Changing a minibinder against an archaeal IrrE N-terminal-like domain-containing protein

The target is an IrrE N-terminal-like domain-containing protein from Archaea, possibly a single domain of it: MTISEIKKGVKRTLLAGTIAYSTLFATDILSNYALEEIKSQRELEEIVHEEATTLGMDPEIIKCELLNELAGESIYGGDLKNQYIYIGGLLANRKIVRHELYHIYDKHCDHDTKTKAELNYWFIEEPKAIIYSLTGLKL

The starting minibinder is: EEKYFKVGGKEFPFSFHPRSLEERIKPLLFSLVLVEILLSDDDSPEKEKKIKLFKKLFKFIFN

Folding the sequences together gives this model.
Amino acid sequence: MTISEIKKGVKRTLLAGTIAYSTLFATDILSNYALEEIKSQRELEEIVHEEATTLGMDPEIIKCELLNELAGESIYGGDLKNQYIYIGGLLANRKIVRHELYHIYDKHCDHDTKTKAELNYWFIEEPKAIIYSLTGLKL
Amino acid sequence: EEKYFKVGGKEFPFSFHPRSLEERIKPLLFSLVLVEILLSDDDSPEKEKKIKLFKKLFKFIFN
């Protein structure tokens, strides 16, 4: 196998991977426009309870708030006792609730990693959460 | 002392992970530039300029 053949194979693999990666994120973004908006705090609490239960998590440790001032944001975070989800705007839908809960479920809210893991976030954690939110698959 | 960021007039600790709709576009922009580089002629002088642009864009998008 020549160096030229190896370079061609690597280029082809990178191209395929880049296309798959972008397709996943485009699907995630575009699907928000087709989903029913969560209109109230009570509705949000019900959906979070249902989806946390589906993941086998204790719904009582999940605190959530629908933020009227968010144009299109989602936020997750946590401490040792409680986990938090804030959503609003275009991102206030069941898929995004599933997405943020998966970050909590798979332990992506590590307090010690706030500055070191942007690559881990974008290439591992976020794709896993998107896949779960769309399919129910736990990778 | 933990630092905070603001979203919609509300403060959040830096341990929280915000994700705006605009930030979800960043992987698509990154992917577009990368595809253009991968499709470029390996011997083209313009490829080196595109790689430099990609490195700057990568830092800007994923910092």
């Amino acid at each position: 196998m020549t160096i030229s053949e190896i370079k061609k194979g690597v280029k082809r693999t990178l191209l395929a991977g880049t296309i798959a990666y972008s397709t996943l994120f485009a699907t995630d973004i575009l699907s928000n426009y087709a989903l029913e908006e969560i209109k109230s705090q009570r509705e949000l609490e019900e959906i979070v309870h249902e989806e946390a239960t589906t993941l086998g998590m204790d719904p009582e440790i999940i605190k959530c708030e629908l933020l009227n001032e968010l144009a299109g944001e989602s936020i997750y975070g946590g401490d040792l006792k409680n986990q938090y989800i804030y959503i609003g705007g275009l991102l206030a839908n069941r898929k995004i609730v599933r997405h943020e809960l998966y970050h909590i479920y798979d332990k992506h809210c590590d307090h010690d990693t706030k500055t070191k893991a942007e690559l881990n976030y974008w290439f591992i954690e976020e794709p896993k959460a998107i896949i779960y939110s769309l399919t129910g698959l736990k990778l | 002392e933990e630092k905070y960021f603001k979203v919609g007039g509300k403060e959040f600790p830096f341990s929280f992970h915000p994700r705006s709709l605009e930030e979800r576009i960043k992987p698509l922009l990154f992917s577009l530039v990368l595809v253009e580089i991968l499709l470029s002629d390996d011997d083209s002088p313009e490829k080196e300029k595109k790689i430099k642009l990609f490195k700057k864009l990568f830092k800007f998008i994923f910092n």

Every structure and every effect on binding described here comes from computation, not experiment.

The first trial changes the binder's glutamate 2 to alanine, phenylalanine 58 to aspartate and phenylalanine 62 to methionine. The set is computed to be unfavorable, so the starting design remains the incumbent, the best design so far. In its second helix, Phe62 packs on the target's Trp122 and Phe58 grazes the target's Leu119, while Glu2 has no steady partner. Losing two rings and placing a charge near a leucine may be costly, but the variant has no reliable pose to confirm this.

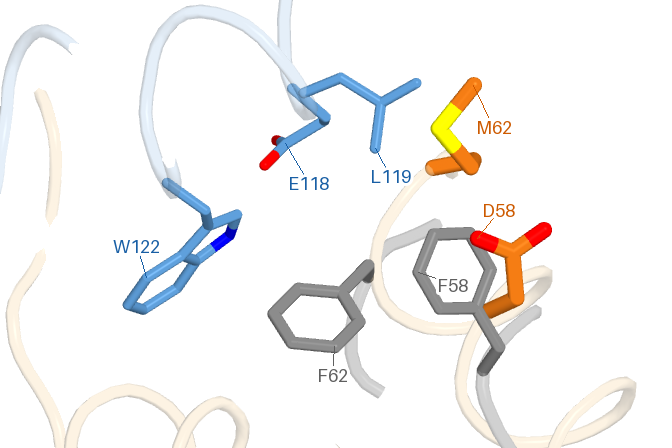
Phenylalanine 62 to methionine and phenylalanine 58 to aspartate, laid onto the earlier pose near Glu118, Leu119 and Trp122, with old side chains gray, new ones orange and target residues blue. Each close-up shows one of several predicted models, with close polar atoms joined by dashes; the discussion ignores those that don't recur across predictions.

Trial 2 changes three binder loop residues: serine 15 to histidine, histidine 17 to tyrosine and serine 40 to aspartate. The computed effect is neutral, and the incumbent stays. His17 has a backbone hydrogen bond and packing with the target's Tyr76, both of which Tyr17 lacks. His15 only brushes the target's Gly78, and position 40 stays marginal. New salt bridges, from binder Arg19 to target Glu118 and binder Asp41 to target Lys11, may offset the loss.

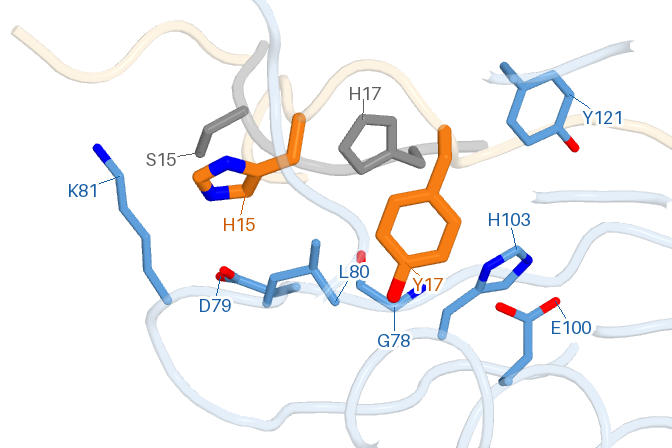
Histidine 17 to tyrosine and serine 15 to histidine, with target residues including Gly78, Asp79, His103 and Tyr121.

In trial 3, proline 27 goes to isoleucine and valine 35 to isoleucine, both in the binder's first helix. The pair is computed to be favorable and is carried forward. Ile27 meets the same target aromatics as the proline: Tyr21, Phe25 and Trp122. Ile35 keeps the target's Thr18 and trades Leu15 for Ile19. Isoleucine offers more nonpolar surface than either predecessor and, unlike proline, can donate a helical backbone hydrogen bond. Either change could be responsible.

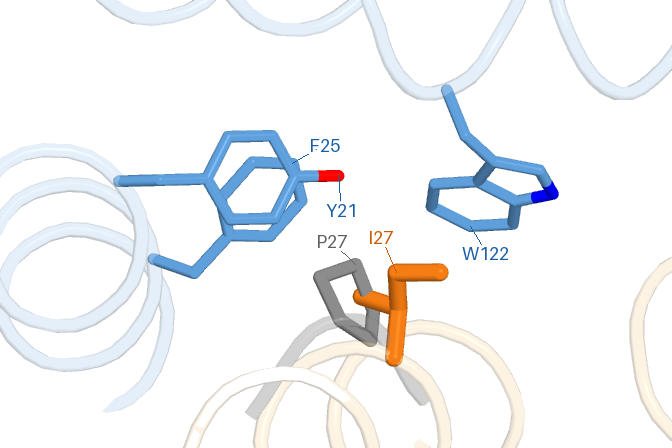
Proline 27 to isoleucine, with the target's Tyr21, Phe25 and Trp122.

Trial 4 changes isoleucine 25 to lysine in the same helix. This is computed to be favorable, and the variant becomes the incumbent. Ile25 packs on the target's Ile29, whereas Lys25 only skims Ile29 and Tyr33. The contacts do not explain the gain, though lysine generally suits helices and partly exposed positions.

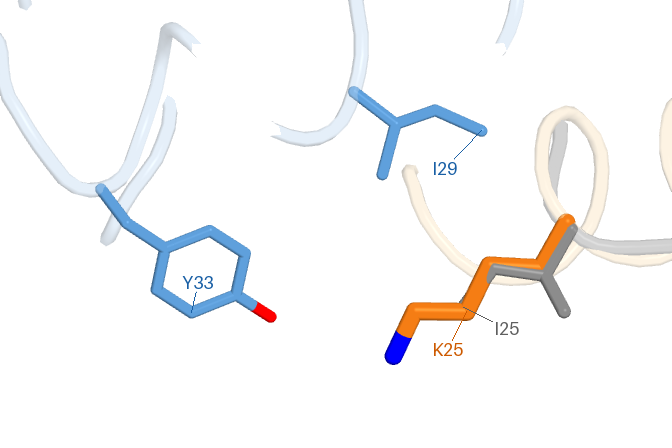
Isoleucine 25 to lysine, with the target's Ile29 and Tyr33.

Trial 5, phenylalanine 62 to leucine, is computed to make little difference and is not kept. Phe62 lies against the target's Glu118, Leu119, Trp122 and Phe123, with a backbone hydrogen bond to Thr115. The smaller leucine retains only Leu119. Meanwhile the binder's Phe30 settles on target Phe123 and its Ile61 on target Trp122, so other hydrophobic side chains appear to compensate.

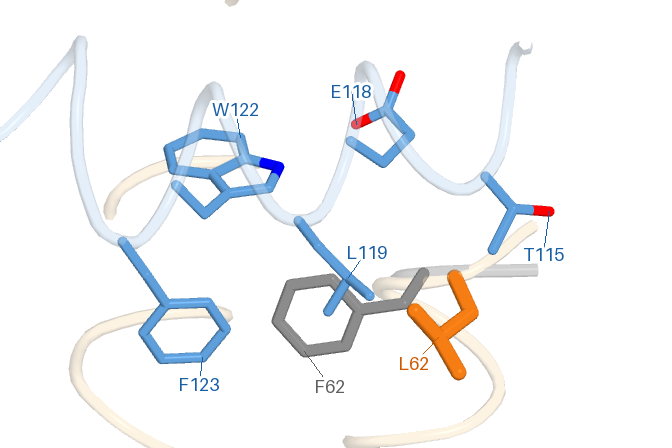
Phenylalanine 62 to leucine, with the target's Thr115, Glu118, Leu119, Trp122 and Phe123.

Trial 6 changes glutamate 23 to tyrosine and leucine 28 to valine in the first helix. The result is computed to be strongly unfavorable, leaving the incumbent in place. Tyr23 packs on the target's Trp122, as the glutamate does. Leu28 covers the target's Ser22, Ala26 and Ile29, while Val28 reaches Phe25 and Ala26. The binder's Ser31 also loses its hydrogen bond to target Ser22, and its Arg24 leaves Trp122. A short, branched valine may seat the helix poorly, or the tyrosine may crowd its neighbor.

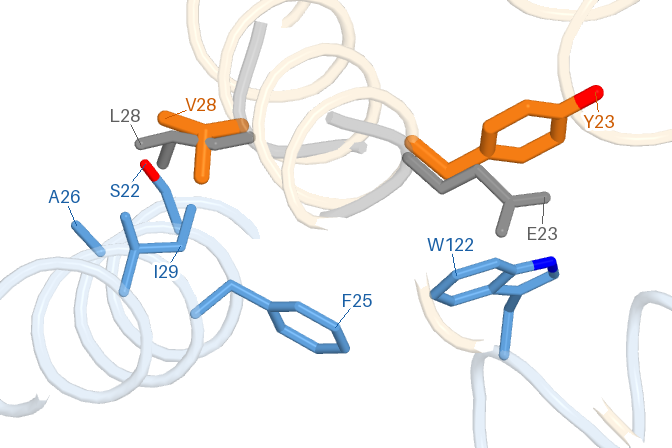
Leucine 28 to valine and glutamate 23 to tyrosine, with the target's Ser22, Phe25, Ala26, Ile29 and Trp122.

Trial 7 changes asparagine 63 to methionine at the binder's C-terminus. It is computed to be favorable and joins the incumbent. Asn63 hydrogen-bonds to the target's Thr115, which the methionine hardly meets, so local contacts do not account for the result. Farther away, the binder's Arg24 gains a hydrogen bond to the target's Ser74, perhaps reflecting a small adjustment in fit.

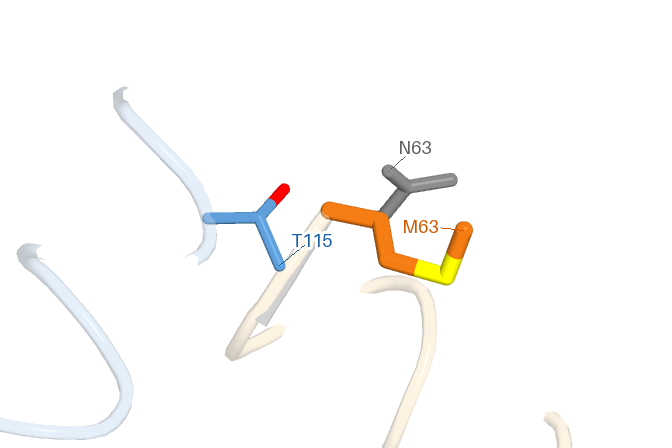
Asparagine 63 to methionine, with the target's Thr115.

Trial 8 combines proline 18 to isoleucine, arginine 19 to phenylalanine and leucine 32 to isoleucine. Together they are computed to be strongly unfavorable and are dropped. Binder positions 18 and 32 make only glancing contact either way. Arg19, in the loop before the first helix, forms a salt bridge with the target's Glu118, packs on Tyr121 and pairs its backbone with Ser74. Phe19 instead pairs with and packs on the target's Tyr76, and the pose shifts. The lost charge is a plausible cause, but removing proline may also loosen the loop.

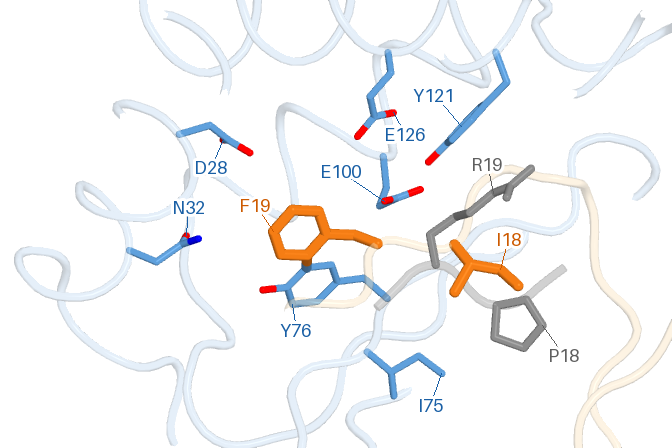
Arginine 19 to phenylalanine and proline 18 to isoleucine, with target residues including Ile75, Tyr76, Glu100, Tyr121 and Glu126.

Trial 9 changes lysine 10 to arginine in the binder's second strand. The computed outcome is essentially unchanged, and lysine stays. Lys10 has no steady partner in the incumbent, whereas Arg10 forms a salt bridge with the target's Glu65 and packs on Leu67. However, the binder's Arg24 loses its links to target Ser74 and Glu100, which may cancel the gain.

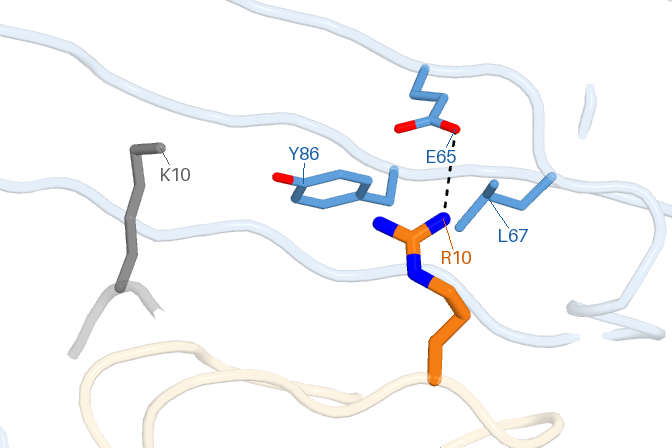
Lysine 10 to arginine, with the old binder laid onto the new pose beside the target's Glu65, Leu67 and Tyr86.

Trial 10, phenylalanine 14 to serine, is also computed to be neutral and is set aside. Neither side chain at this binder loop position holds a contact with the target, which probably explains why losing a large ring matters so little.

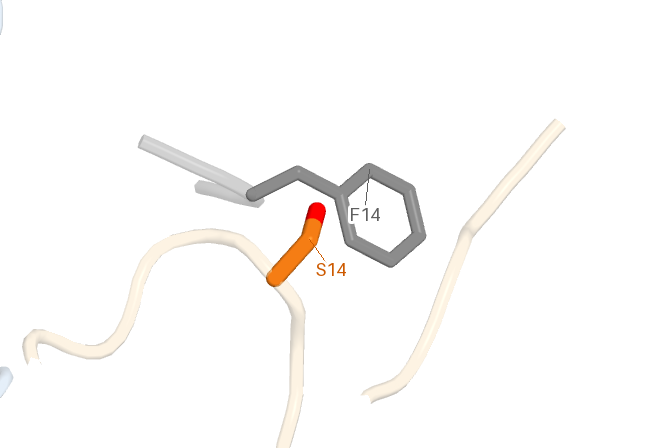
Phenylalanine 14 to serine, with no target residue close enough to draw.

For trial 11, glutamate 1 becomes glutamine. No real effect is computed, and the incumbent stands. The binder's first residue has no stable target contact in either form, so removing its negative charge breaks no pairing.

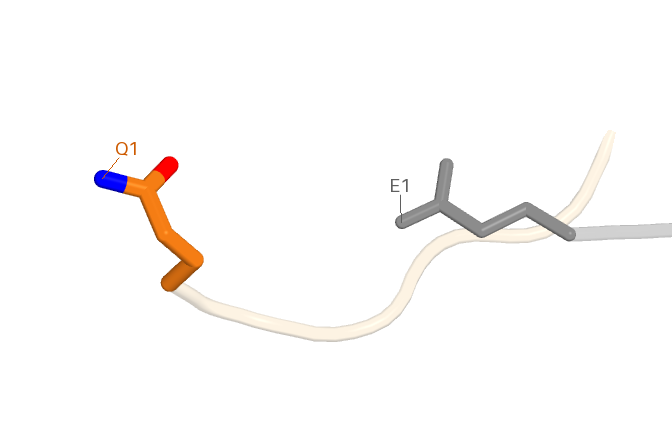
Glutamate 1 to glutamine, with the old binder laid onto the new pose and no target residue close enough to draw.

Trial 12 changes phenylalanine 16 to tyrosine, leucine 32 to glutamine and isoleucine 61 to serine. This combination is computed to be strongly unfavorable and is discarded. In the binder's loop, Phe16 packs on the target's Tyr76, while Tyr16 lies on Ile75, Gly77 and Gly78. Gln32 loses a faint touch on the target's Ser22, and position 61 remains peripheral. The binder's Arg24 also loses target Ser74 and Glu100, but that happens harmlessly in trial 9. All three changes add polarity, which might disturb the interface or the binder's own packing.

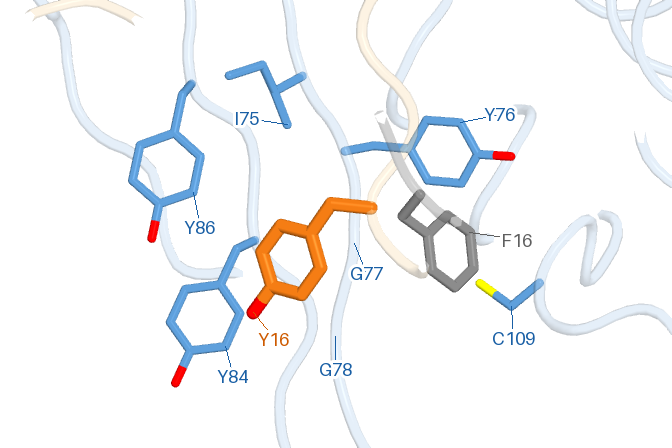
Phenylalanine 16 to tyrosine, with target residues including Ile75, Tyr76, Gly77 and Gly78.

Trial 13 changes phenylalanine 30 to methionine in the first helix. It is computed to be neutral, so phenylalanine stays. Both residues just reach the target's Phe123, and a flexible nonpolar chain seems to serve as well as a ring for such light contact.

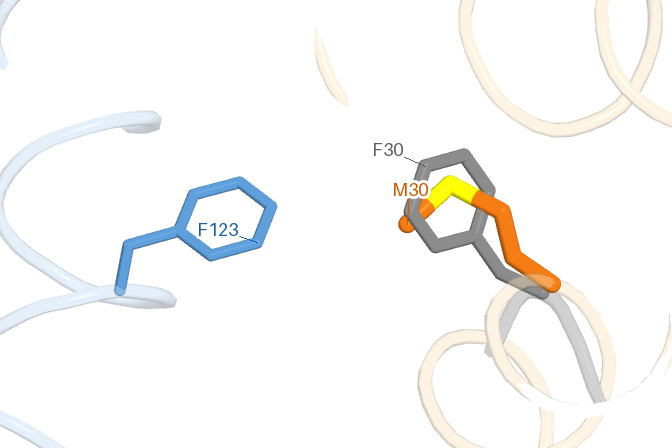
Phenylalanine 30 to methionine, with the target's Phe123.

With isoleucine 35 to leucine, trial 14 is computed to be about level with the incumbent and is not adopted. Ile35 here packs on the target's Leu15, Thr18 and Ile19, and leucine keeps the latter two. This largely nonpolar patch apparently accepts either branching pattern.

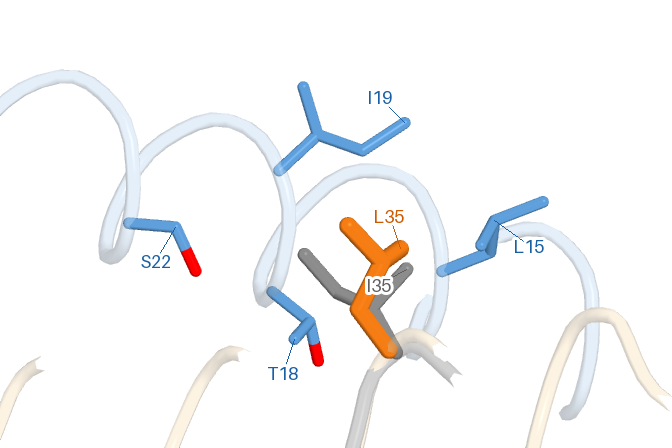
Isoleucine 35 to leucine, with the target's Leu15, Thr18, Ile19 and Ser22.

Trial 15 pairs lysine 10 to arginine with arginine 24 to glutamate. The pair is computed to be unfavorable and is not kept. Arg10 again reaches the target's Glu65. Arg24, in the first helix, forms salt bridges with the target's Glu100 and Glu126, hydrogen-bonds to Ser74 and packs on Ile29 and Trp122. Glu24 keeps Ile29 and finds Tyr76, but loses both bridges and sits near the target's like-charged Asp28, and the pose shifts. Since Arg10 alone is neutral, the loss points to reversing the charge in an acidic site.

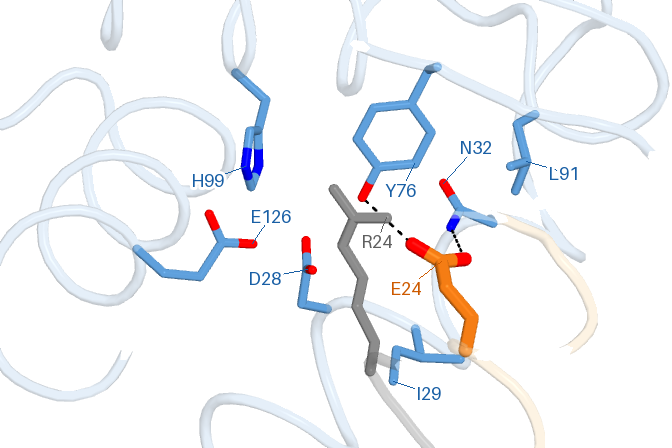
Arginine 24 to glutamate, with target residues including Asp28, Ile29, Tyr76 and Glu126.

Trial 16 changes isoleucine 27 to proline and isoleucine 35 to valine, restoring the starting residues. The reversal is computed to be strongly unfavorable, and both isoleucines stay. Pro27 meets the same three target aromatics, while Val35 loses the target's Ile19. The pose shifts, and the binder's Arg19 and Leu21 lose their backbone bonds to target Ser74 and Gly72. This agrees with trial 3, again without separating the two positions.

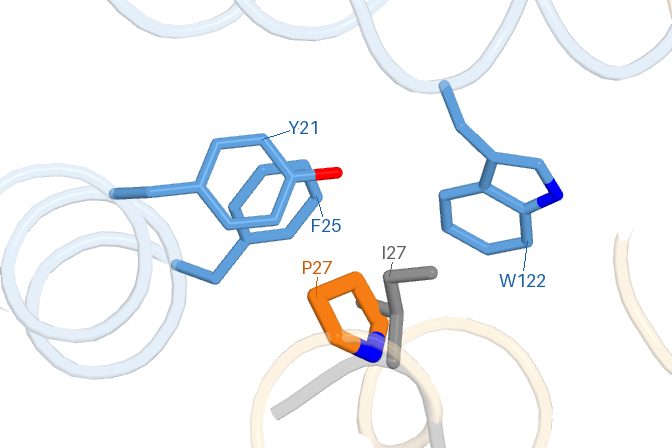
Isoleucine 27 to proline, with the target's Tyr21, Phe25 and Trp122.

Trial 17 changes glutamate 1 to glutamine, lysine 10 to arginine and leucine 34 to phenylalanine. The trio is computed to be favorable and becomes the incumbent. Gln1 remains free, Arg10 bridges to the target's Glu65, and Phe34 packs on the target's Thr18, as the leucine does. The binder's Glu2, Phe12 and Pro13 gain target Lys81, Leu67 and Asp79, respectively, while the backbone bonds to Ser74 and Gly72 are lost. The first two changes are neutral singly, which suggests a benefit from the broader ring at 34, though the combination may be what matters.

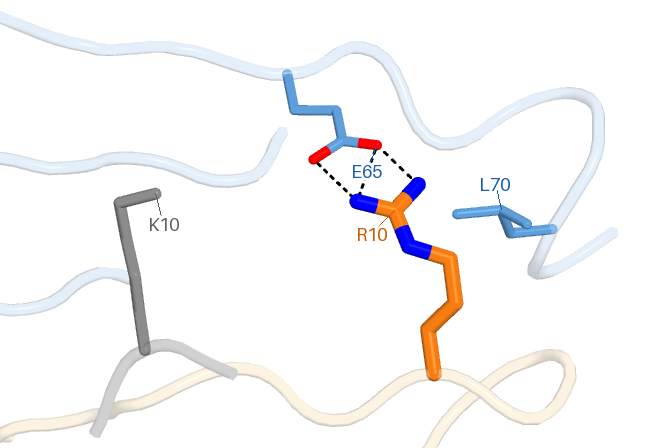
Lysine 10 to arginine, with the old binder laid onto the new pose beside the target's Glu65 and Leu70.

Trial 18, arginine 24 to valine, is computed to be strongly unfavorable, and arginine stays. In this incumbent, Arg24 packs on the target's Ile29, Tyr76 and Trp122, hydrogen-bonds to Tyr76 and forms a salt bridge with Glu126. Valine offers only packing, on the target's Phe25 and Ile29. The pose shifts and the binder's Arg19 takes up target Asp28 and Glu126, suggesting that this acidic site needs a positive partner.

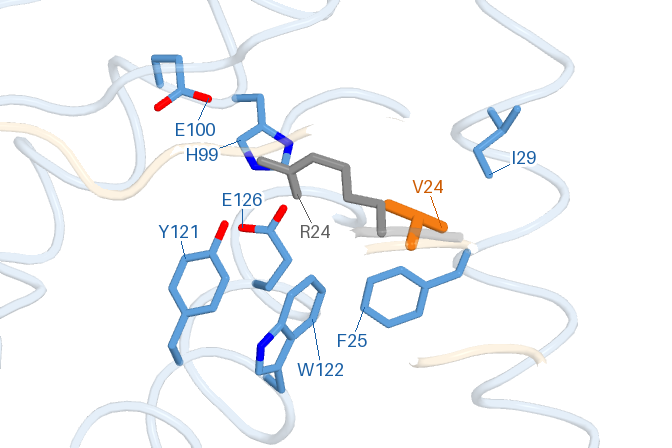
Arginine 24 to valine, with target residues including Phe25, Ile29, Glu100, Trp122 and Glu126.

Trial 19 changes arginine 24 to asparagine. It is computed to be unfavorable, though less so than valine, and the incumbent holds. Asn24 keeps only the target's Ile29. The binder's Arg19 again turns to target Glu126, giving up Glu118 and Trp122. Glutamate, valine and asparagine all lack arginine's reach and positive charge, the likely common reason for their poorer results.

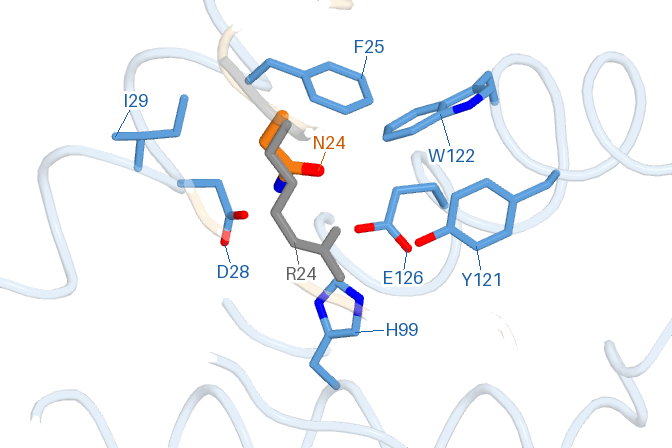
Arginine 24 to asparagine, with target residues including Asp28, Ile29, Trp122 and Glu126.

The best design overall is the one from trial 17, carrying Gln1, Arg10, Lys25, Ile27, Phe34, Ile35 and Met63. It is predicted to bind far better than the starting design, with a confidently modelled interface.

Its sequence is: QEKYFKVGGREFPFSFHPRSLEERKKILLFSLVFIEILLSDDDSPEKEKKIKLFKKLFKFIFM

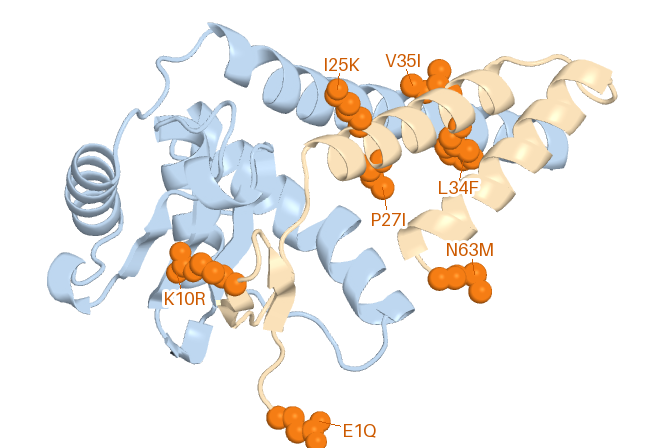
The whole final complex, with the target pale blue, the binder pale orange and side chains that differ from the start as orange spheres.

Against this target, the predictions favor a binder helix with a substantial hydrophobic face. Ile27 meets the target's Tyr21, Phe25 and Trp122, and Leu28 meets Ser22 and Ala26. The binder's Phe34, Ile35 and Leu38 cover the target stretch from Leu14 to Ile19. Isoleucine or leucine serves at binder position 35, and phenylalanine or leucine at 62, beside the target's Leu119.

The predictions also favor long, positive side chains facing the target's acidic residues. The clearest case is binder Arg24, which reaches target Glu126 while packing on Tyr76 and Trp122. Binder Arg19, bridging to target Asp110 and Glu118, is worth keeping on less direct evidence, as is Phe16 against the target's Gly77, Gly78, His103 and Ile104. Binder positions 1, 14 and 30 are tolerant, and the gains from Lys25 and Met63 lack a clear local explanation.

Above all, the predictions argue against a short or acidic residue at binder position 24, and against proline at 27 together with valine at 35. Valine at 28, tyrosine at 16 or 23, phenylalanine at 19 and aspartate at 58 also deserve caution, although each is tested only alongside other changes.